Client: What is the most distinctive residue at this site?

Consultant: A glycine within a helix. Lacking a side chain, it leaves room for a binder to lie close, near the edge of a strand.

Client: The target is a Dabb family protein: MIRNITLVRARSGHDRARMQDILAQLRAMRIRGMIGLWAGSDLGLREGNWDYGIVADLDDAEAYRRYDTDAEHNRIRGELAPLVEQIARSQIEV

The starting nanobody, numbered sequentially, is: QVQLVESGGGLVQAGGTLKLSCAASGSISILLIMAWYRQAPGKQRELVASIYEDGTTQYADSVKGRFTISKDNAENTLYLRMNSLKPEDTAVYYCKAYYEEGNYINAYWGQGTQVTVSS

The predicted pose of the binder on its target:
């Protein structure tokens, strides 16, 4: 199983209500071989944290390819772009 | 770094057609979304149409059915074909693109091209 981890650093002054709508759209995605998706605002438990986290659990590399090339996911990725300054990614085996 | 250069603006009579182009040049970047915006005198800049990396498109209600956004990936060029133009479409039209460049998502704007629709 692949755990896809995405950290988001938002642009200064980004529309937070719009961001929450986009995160809700991510959580609502249904893609074959995606076990689940969790997304939310950082809790602020440590200074210097990134602003949002997105975790998607995927069955295997084929499921990851479906996730990465999914049309709805790509549209949401484009909707995120105006609000986001930086993205960091890691895919780990679990 | 990406540079965006618009062309194709001009003066046209109501009911006419124009085709805008936006040539993108620059480095190795992952395109996330390209869009056309417009700004009429005294108004805020507004989204007209957008096109995603996979070719999916979205339009503002005011232009739906009249305008067509498209892109040529081989030429890195964005287009806006504007049919049935109205005086209300008079504005400076801007190309905008978001690229993923390393860990950053960077926005680029063109300089704009003037579209004037006379009655």
């Amino acid at each position: 199983m692949i755990r896809n981890i995405t950290l988001v650093r938002a642009r200064s002054g980004h529309d937070r209500a719009r961001m929450q709508d986009i995160l809700a759209q991510l959580r609502a995605m249904r893609i074959r071989g995606m076990i689940g998706l969790w997304a939310g605002s950082d809790l602020g438990l440590r200074e210097g944290n990134w602003d949002y986290g997105i975790v998607a659990d995927l069955d295997d590399a084929e499921a990851y390819r479906r996730y990465d090339t999914d049309a709805e996911h790509n549209r949401i990725r484009g909707e995120l772009a105006p609000l986001v300054e930086q993205i960091a990614r890691s895919q780990i085996e679990v | 770094q990406v540079q965006l250069v618009e062309s194709g603006g001009g003066l046209v009579q109501a009911g006419g057609t124009l085709k805008l182009s936006c040539a993108a040049s620059g480095s190795i970047s992952i395109l996330l979304i390209m869009a056309w915006y417009r700004q009429a005198p005294g108004k805020q800049r507004e989204l007209v149409a957008s096109i995603y990396e996979d070719g999916t498109t979205q339009y503002a209600d005011s232009v739906k059915g009249r305008f067509t956004i498209s892109k040529d990936n081989a030429e890195n060029t964005l287009y806006l074909r504007m049919n049935s133009l109205k005086p209300e479409d008079t504005a400076v039209y801007y190309c905008k693109a978001y690229y993923e460049e390393g860990n950053y998502i960077n926005a680029y704007w063109g300089q704009g091209t003037q579209v004037t629709v006379s009655s």

How do they meet?

Consultant: All structures and outcomes here are computed predictions, with no assay behind them. The binder's CDR1 and CDR2 cover the target helix around that glycine, G78, while CDR3 pairs with the strand at E85 and I87. Each trial is compared with the reference, the best design so far.

Client: What about N103T in CDR3? The asparagine's backbone hydrogen-bonds to target I87.

Consultant: It is favored by the calculation and becomes the reference. Threonine keeps that bond and adds one to target Q86. Its branched side chain may also suit strand geometry.

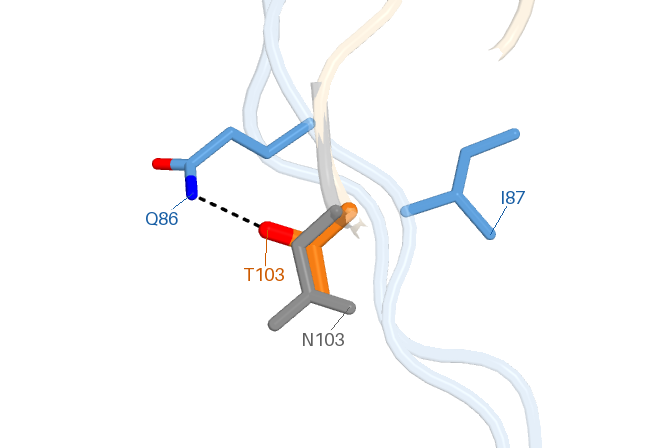
N103T beside target Q86 and I87, with the old side chain gray, the new one orange and target residues blue. Throughout, dashed lines are the polar contacts of just the one model drawn; a bond that most other predictions lack is treated as absent in the text.

Client: And Y52W+T103L? In CDR2, Y52 rests on target R75, G78 and E79, while T103 bonds to Q86 and I87.

Consultant: The pair comes out far behind in the prediction, with no reliable placement of the binder. Tryptophan may crowd the helix, and leucine lacks threonine's hydroxyl, but either could be responsible.

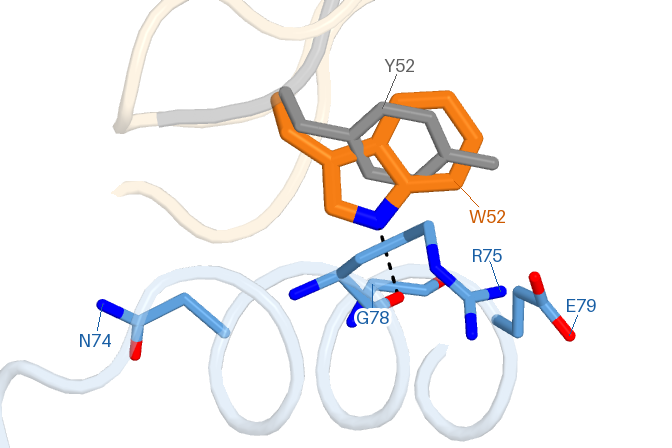
Y52W with target N74, R75, G78 and E79.

Client: Y104 in CDR3 lies against target Q86 and hydrogen-bonds to it. What does Y104D do?

Consultant: The calculation disfavors it. Aspartate still bonds to Q86 but loses the packing, and T103's bond to Q86 disappears. The ring's broad surface probably matters.

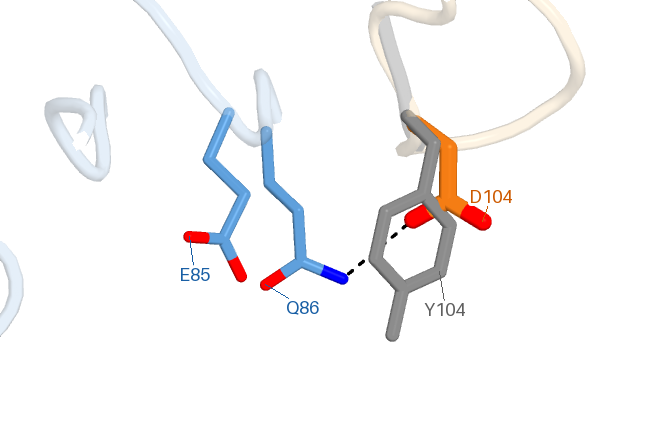
Y104D with target E85 and Q86.

Client: What of L32F+Y98R? L32 in CDR1 touches target A81, and Y98 in CDR3 covers A81 and P82.

Consultant: This is strongly disfavored, and no dependable pose emerges. A charged arginine seems ill suited to that nonpolar patch, though the trial cannot separate the substitutions.

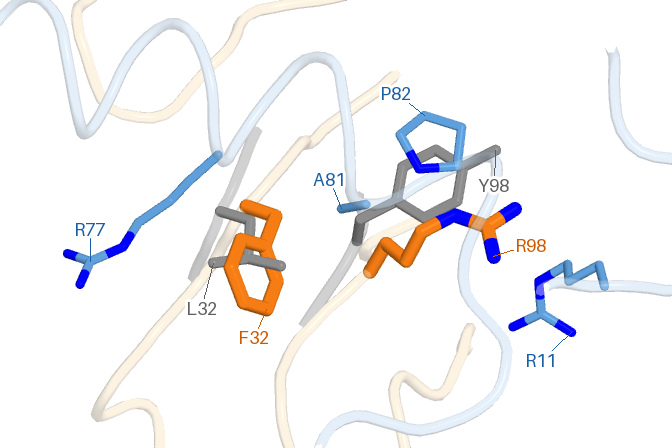
L32F+Y98R with target R11, R77, A81 and P82.

Client: Suppose Y52F+T103V removes the hydroxyls from the tyrosine on the target helix and the threonine bonded to Q86?

Consultant: It comes out behind. Phenylalanine keeps the helix contacts and valine the backbone bond to I87, but binder positions 103 and 104 both lose their bonds to Q86. At least one hydroxyl seems useful.

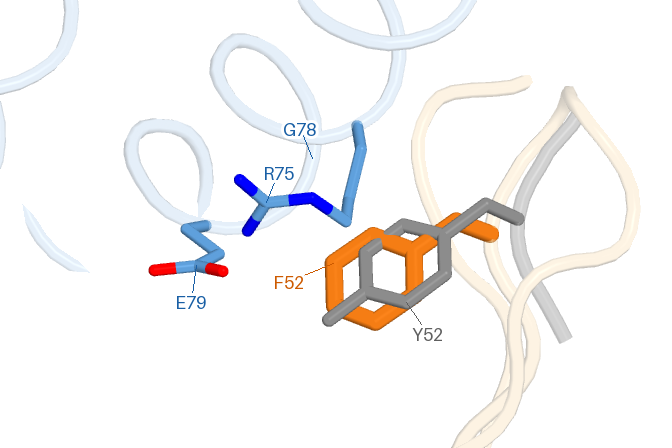
Y52F with target R75, G78 and E79.

Client: And Y52N+I105L? Y52 covers the helix, while I105 in CDR3 nestles among target A81, V84 and I87, its backbone bonding to R11 and E85.

Consultant: The prediction puts this far behind and cannot place the binder with confidence. Asparagine gives up the ring and leucine moves the branch point, so either may spoil the fit.

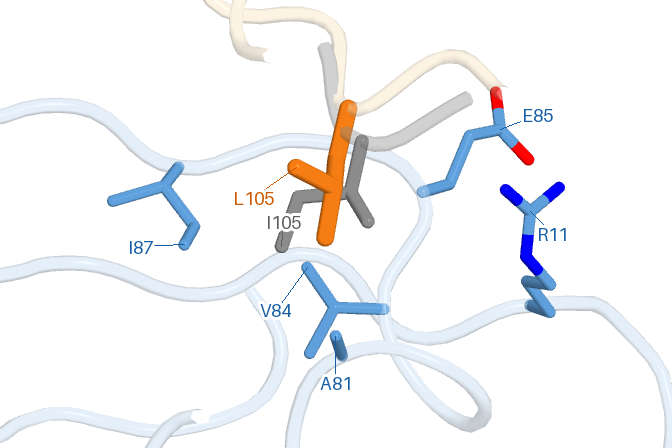
I105L with target R11, A81, V84, E85 and I87.

Client: How about L32F+I33S in CDR1, where leucine meets target A81 and isoleucine meets G78?

Consultant: It comes out about level, so the reference stays. Phenylalanine reaches R77 as well as A81, while serine only grazes G78, perhaps a gain offsetting a loss. Since F32 is tolerated here, Y98R looks the likelier cause of the earlier setback.

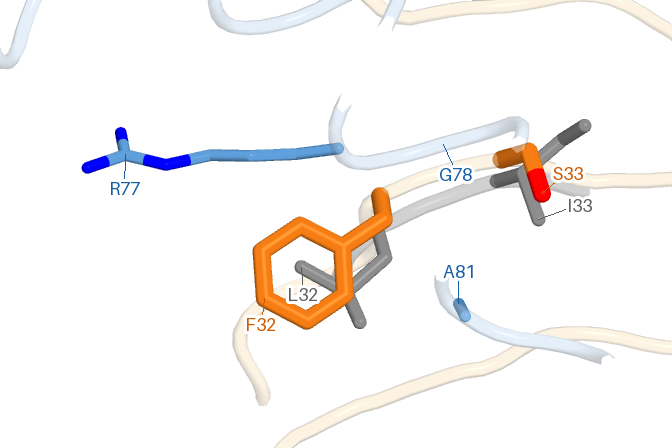
L32F+I33S with target R77, G78 and A81.

Client: What happens with D54Y+I105V? D54 in CDR2 touches target A71, and I105 sits among A81, V84 and I87.

Consultant: The pair comes out ahead and is carried forward. Y54 lies across target D68, T69 and N74, hydrogen-bonding to D68 and, through backbone, to N74. Binder Y52 also reaches N74, and E53 forms a salt bridge with R77. Valine keeps the nonpolar contacts and E85 pairing, though the R11 bond and Y104's bond to Q86 drop out. Wider helix coverage is a plausible reason, but neither substitution is isolated.

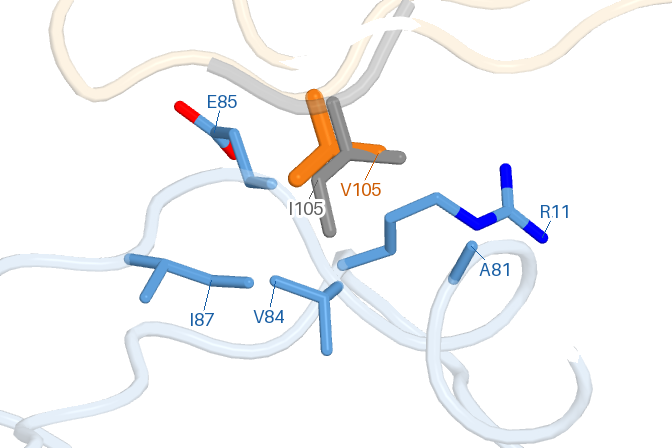
I105V with target R11, A81, V84, E85 and I87.

Client: Then E53Q+V105P, altering that salt bridge to R77 and the valine paired with target E85?

Consultant: The calculation strongly disfavors it, leaving the pose uncertain. Glutamine removes the charge, and proline lacks the backbone NH used in strand pairing. Both could hurt.

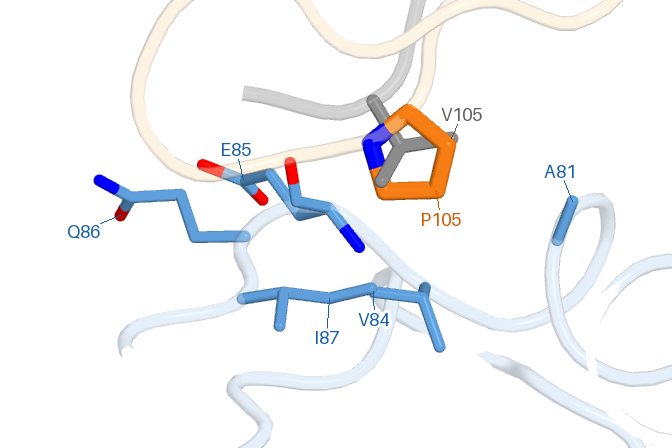
V105P laid onto the earlier design's pose, with target A81, V84, E85, Q86 and I87.

Client: I30 in CDR1 has no steady contact with the target. What does I30R do?

Consultant: It is favored, giving a new reference. Arginine reaches target D68 to form a salt bridge, which apparently outweighs having the like charges of R77 and R89 nearby.

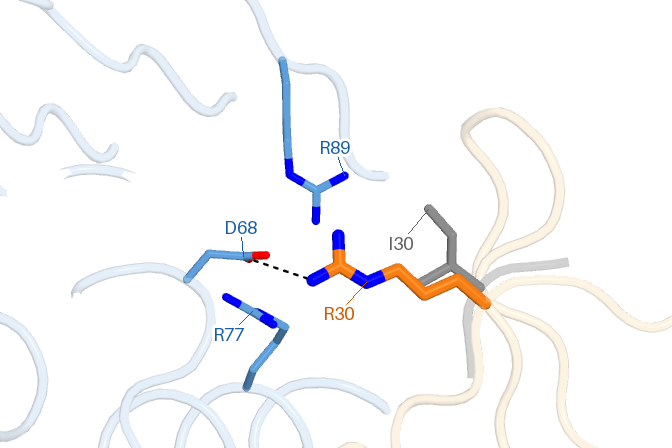
I30R with target D68, R77 and R89.

Client: And R30L+L32Y? R30 pairs with target D68, and L32 now rests on R77 and A81.

Consultant: That falls far behind in the prediction. Y32 keeps the packing and hydrogen-bonds to R89, but L30 merely brushes R89. The D68 and R77 salt bridges vanish, along with Y52's contact with N74. Those losses probably matter, though the tyrosine may share responsibility.

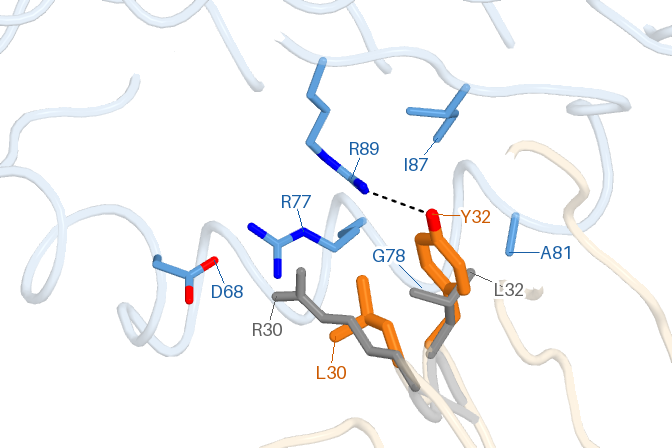
R30L+L32Y with target D68, R77, G78, A81, I87 and R89.

Client: Q58 in CDR2 just skims target R75 and E79. What about Q58K?

Consultant: It is neither favored nor disfavored, and glutamine stays. Lysine hardly reaches E79 and forms no salt bridge, which may explain the indifference.

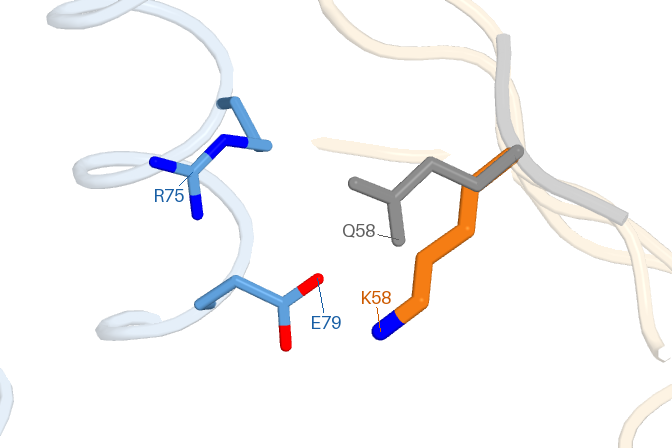
Q58K with target R75 and E79.

Client: E100 in CDR3 makes a salt bridge with target R89. How does E100D fare?

Consultant: It is heavily disfavored by the calculation. The shorter acid finds no steady partner, the binder shifts, and hydrogen bonds from Y52 to target E79 and T103 to Q86 are lost. An unpaired charge near the interface may be the trouble.

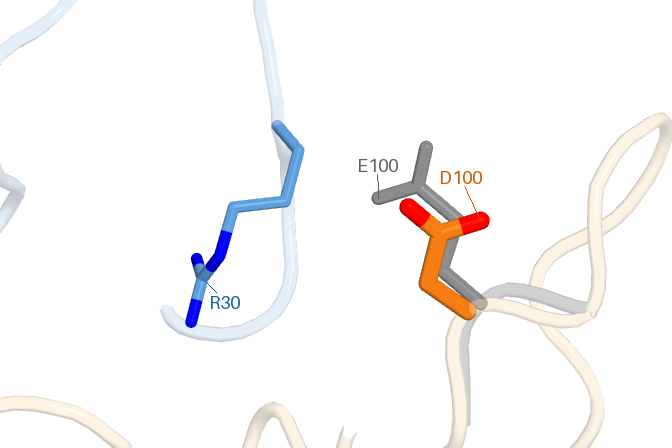
E100D, with the old binder laid onto the new pose and the target's own R30 drawn.

Client: What about Y104L, with the tyrosine now lying on target E85 and Q86?

Consultant: Leucine comes out behind. It touches Q86 but not E85. As with aspartate, the flat ring's coverage seems to be missed.

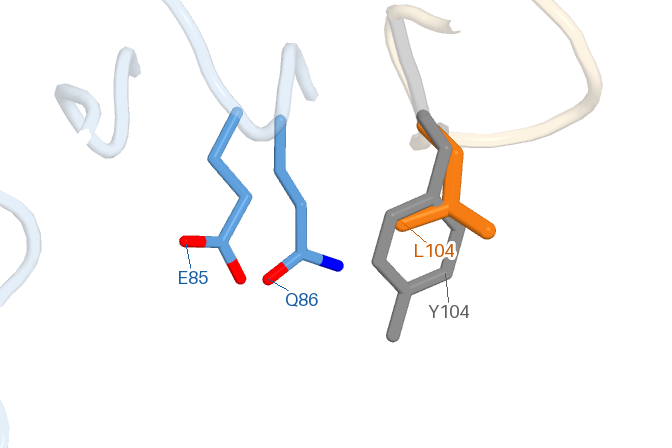
Y104L with target E85 and Q86.

Client: And I33W, where isoleucine sits over target G78?

Consultant: The calculation disfavors it. Tryptophan still touches G78 and gains no other partner. The contacts do not explain the decline, though bulk may be awkward so near the helix.

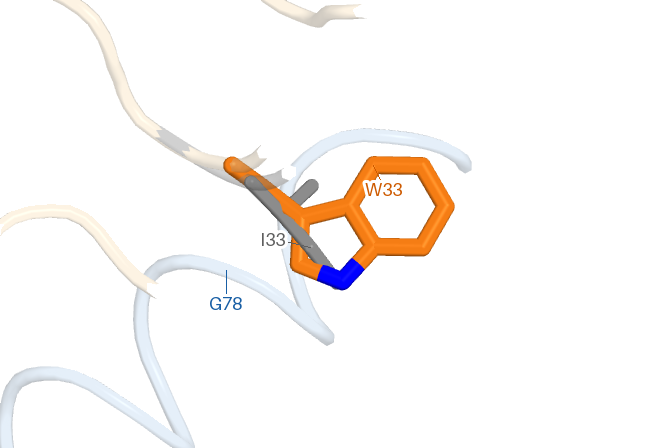
I33W with target G78.

Client: How about I33V+E100L, changing that G78 contact and the glutamate paired with target R89?

Consultant: This comes out ahead and becomes the reference. Valine stays on G78, leucine only brushes I87, and Y104 loses contact with E85. The contacts offer no clear reason, and neither substitution can take sole credit. The R89 salt bridge is evidently dispensable here, so its loss alone is unlikely to explain E100D.

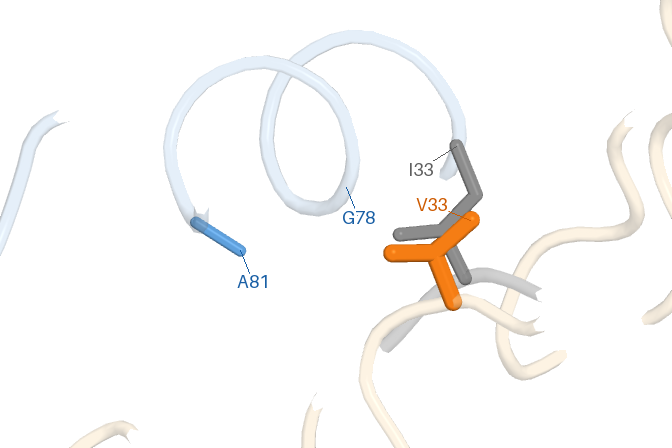
I33V with target G78 and A81.

Client: T56 in CDR2 lightly touches target A71, N74 and R75. What does T56I do?

Consultant: It is disfavored. Isoleucine settles against A71, but binder Y54 loses its packing on D68, so the new contact may come at its neighbor's expense.

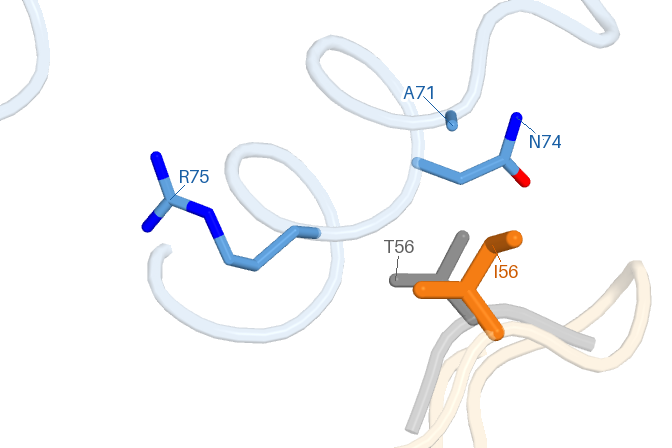
T56I with target A71, N74 and R75.

Client: Which design is best overall?

Consultant: The one carrying I30R+I33V+D54Y+E100L+N103T+I105V. It comes out far ahead of the start in the prediction, with a confidently modelled interface.

Its sequence is: QVQLVESGGGLVQAGGTLKLSCAASGSISRLLVMAWYRQAPGKQRELVASIYEYGTTQYADSVKGRFTISKDNAENTLYLRMNSLKPEDTAVYYCKAYYLEGTYVNAYWGQGTQVTVSS

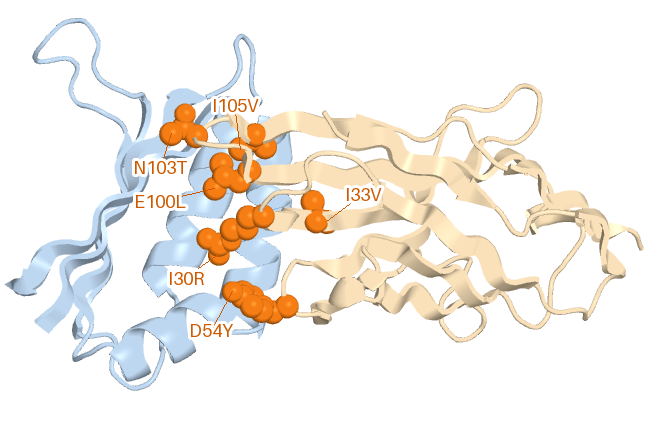
The whole final complex, target pale blue and binder pale orange, with side chains that differ from the start as orange spheres.

Client: What does this target want from a binder?

Consultant: The predictions favor covering both the helix and the strand edge. On the helix side, they favor binder R30 paired with target D68, E53 paired with R77, and tyrosines at 52 and 54, whose rings supply surface and whose hydroxyls can reach E79 and D68. Modest nonpolar side chains suit binder positions 32 and 33, over A81 and G78, with Y98 covering A81 and P82.

Along the strand, they favor backbone pairing from binder 103 and 105 to target I87 and E85. Threonine at 103 adds a bond to Q86, a ring at 104 covers it, and a compact branched residue at 105 fits among A81, V84 and I87. Position 100 need not be charged.

The calculations argue against tryptophan at 33, isoleucine at 56, aspartate at 100, and aspartate or leucine at 104. Replacing Y52, or placing arginine at 98 or proline at 105, also looks risky, although those changes appear only alongside other substitutions.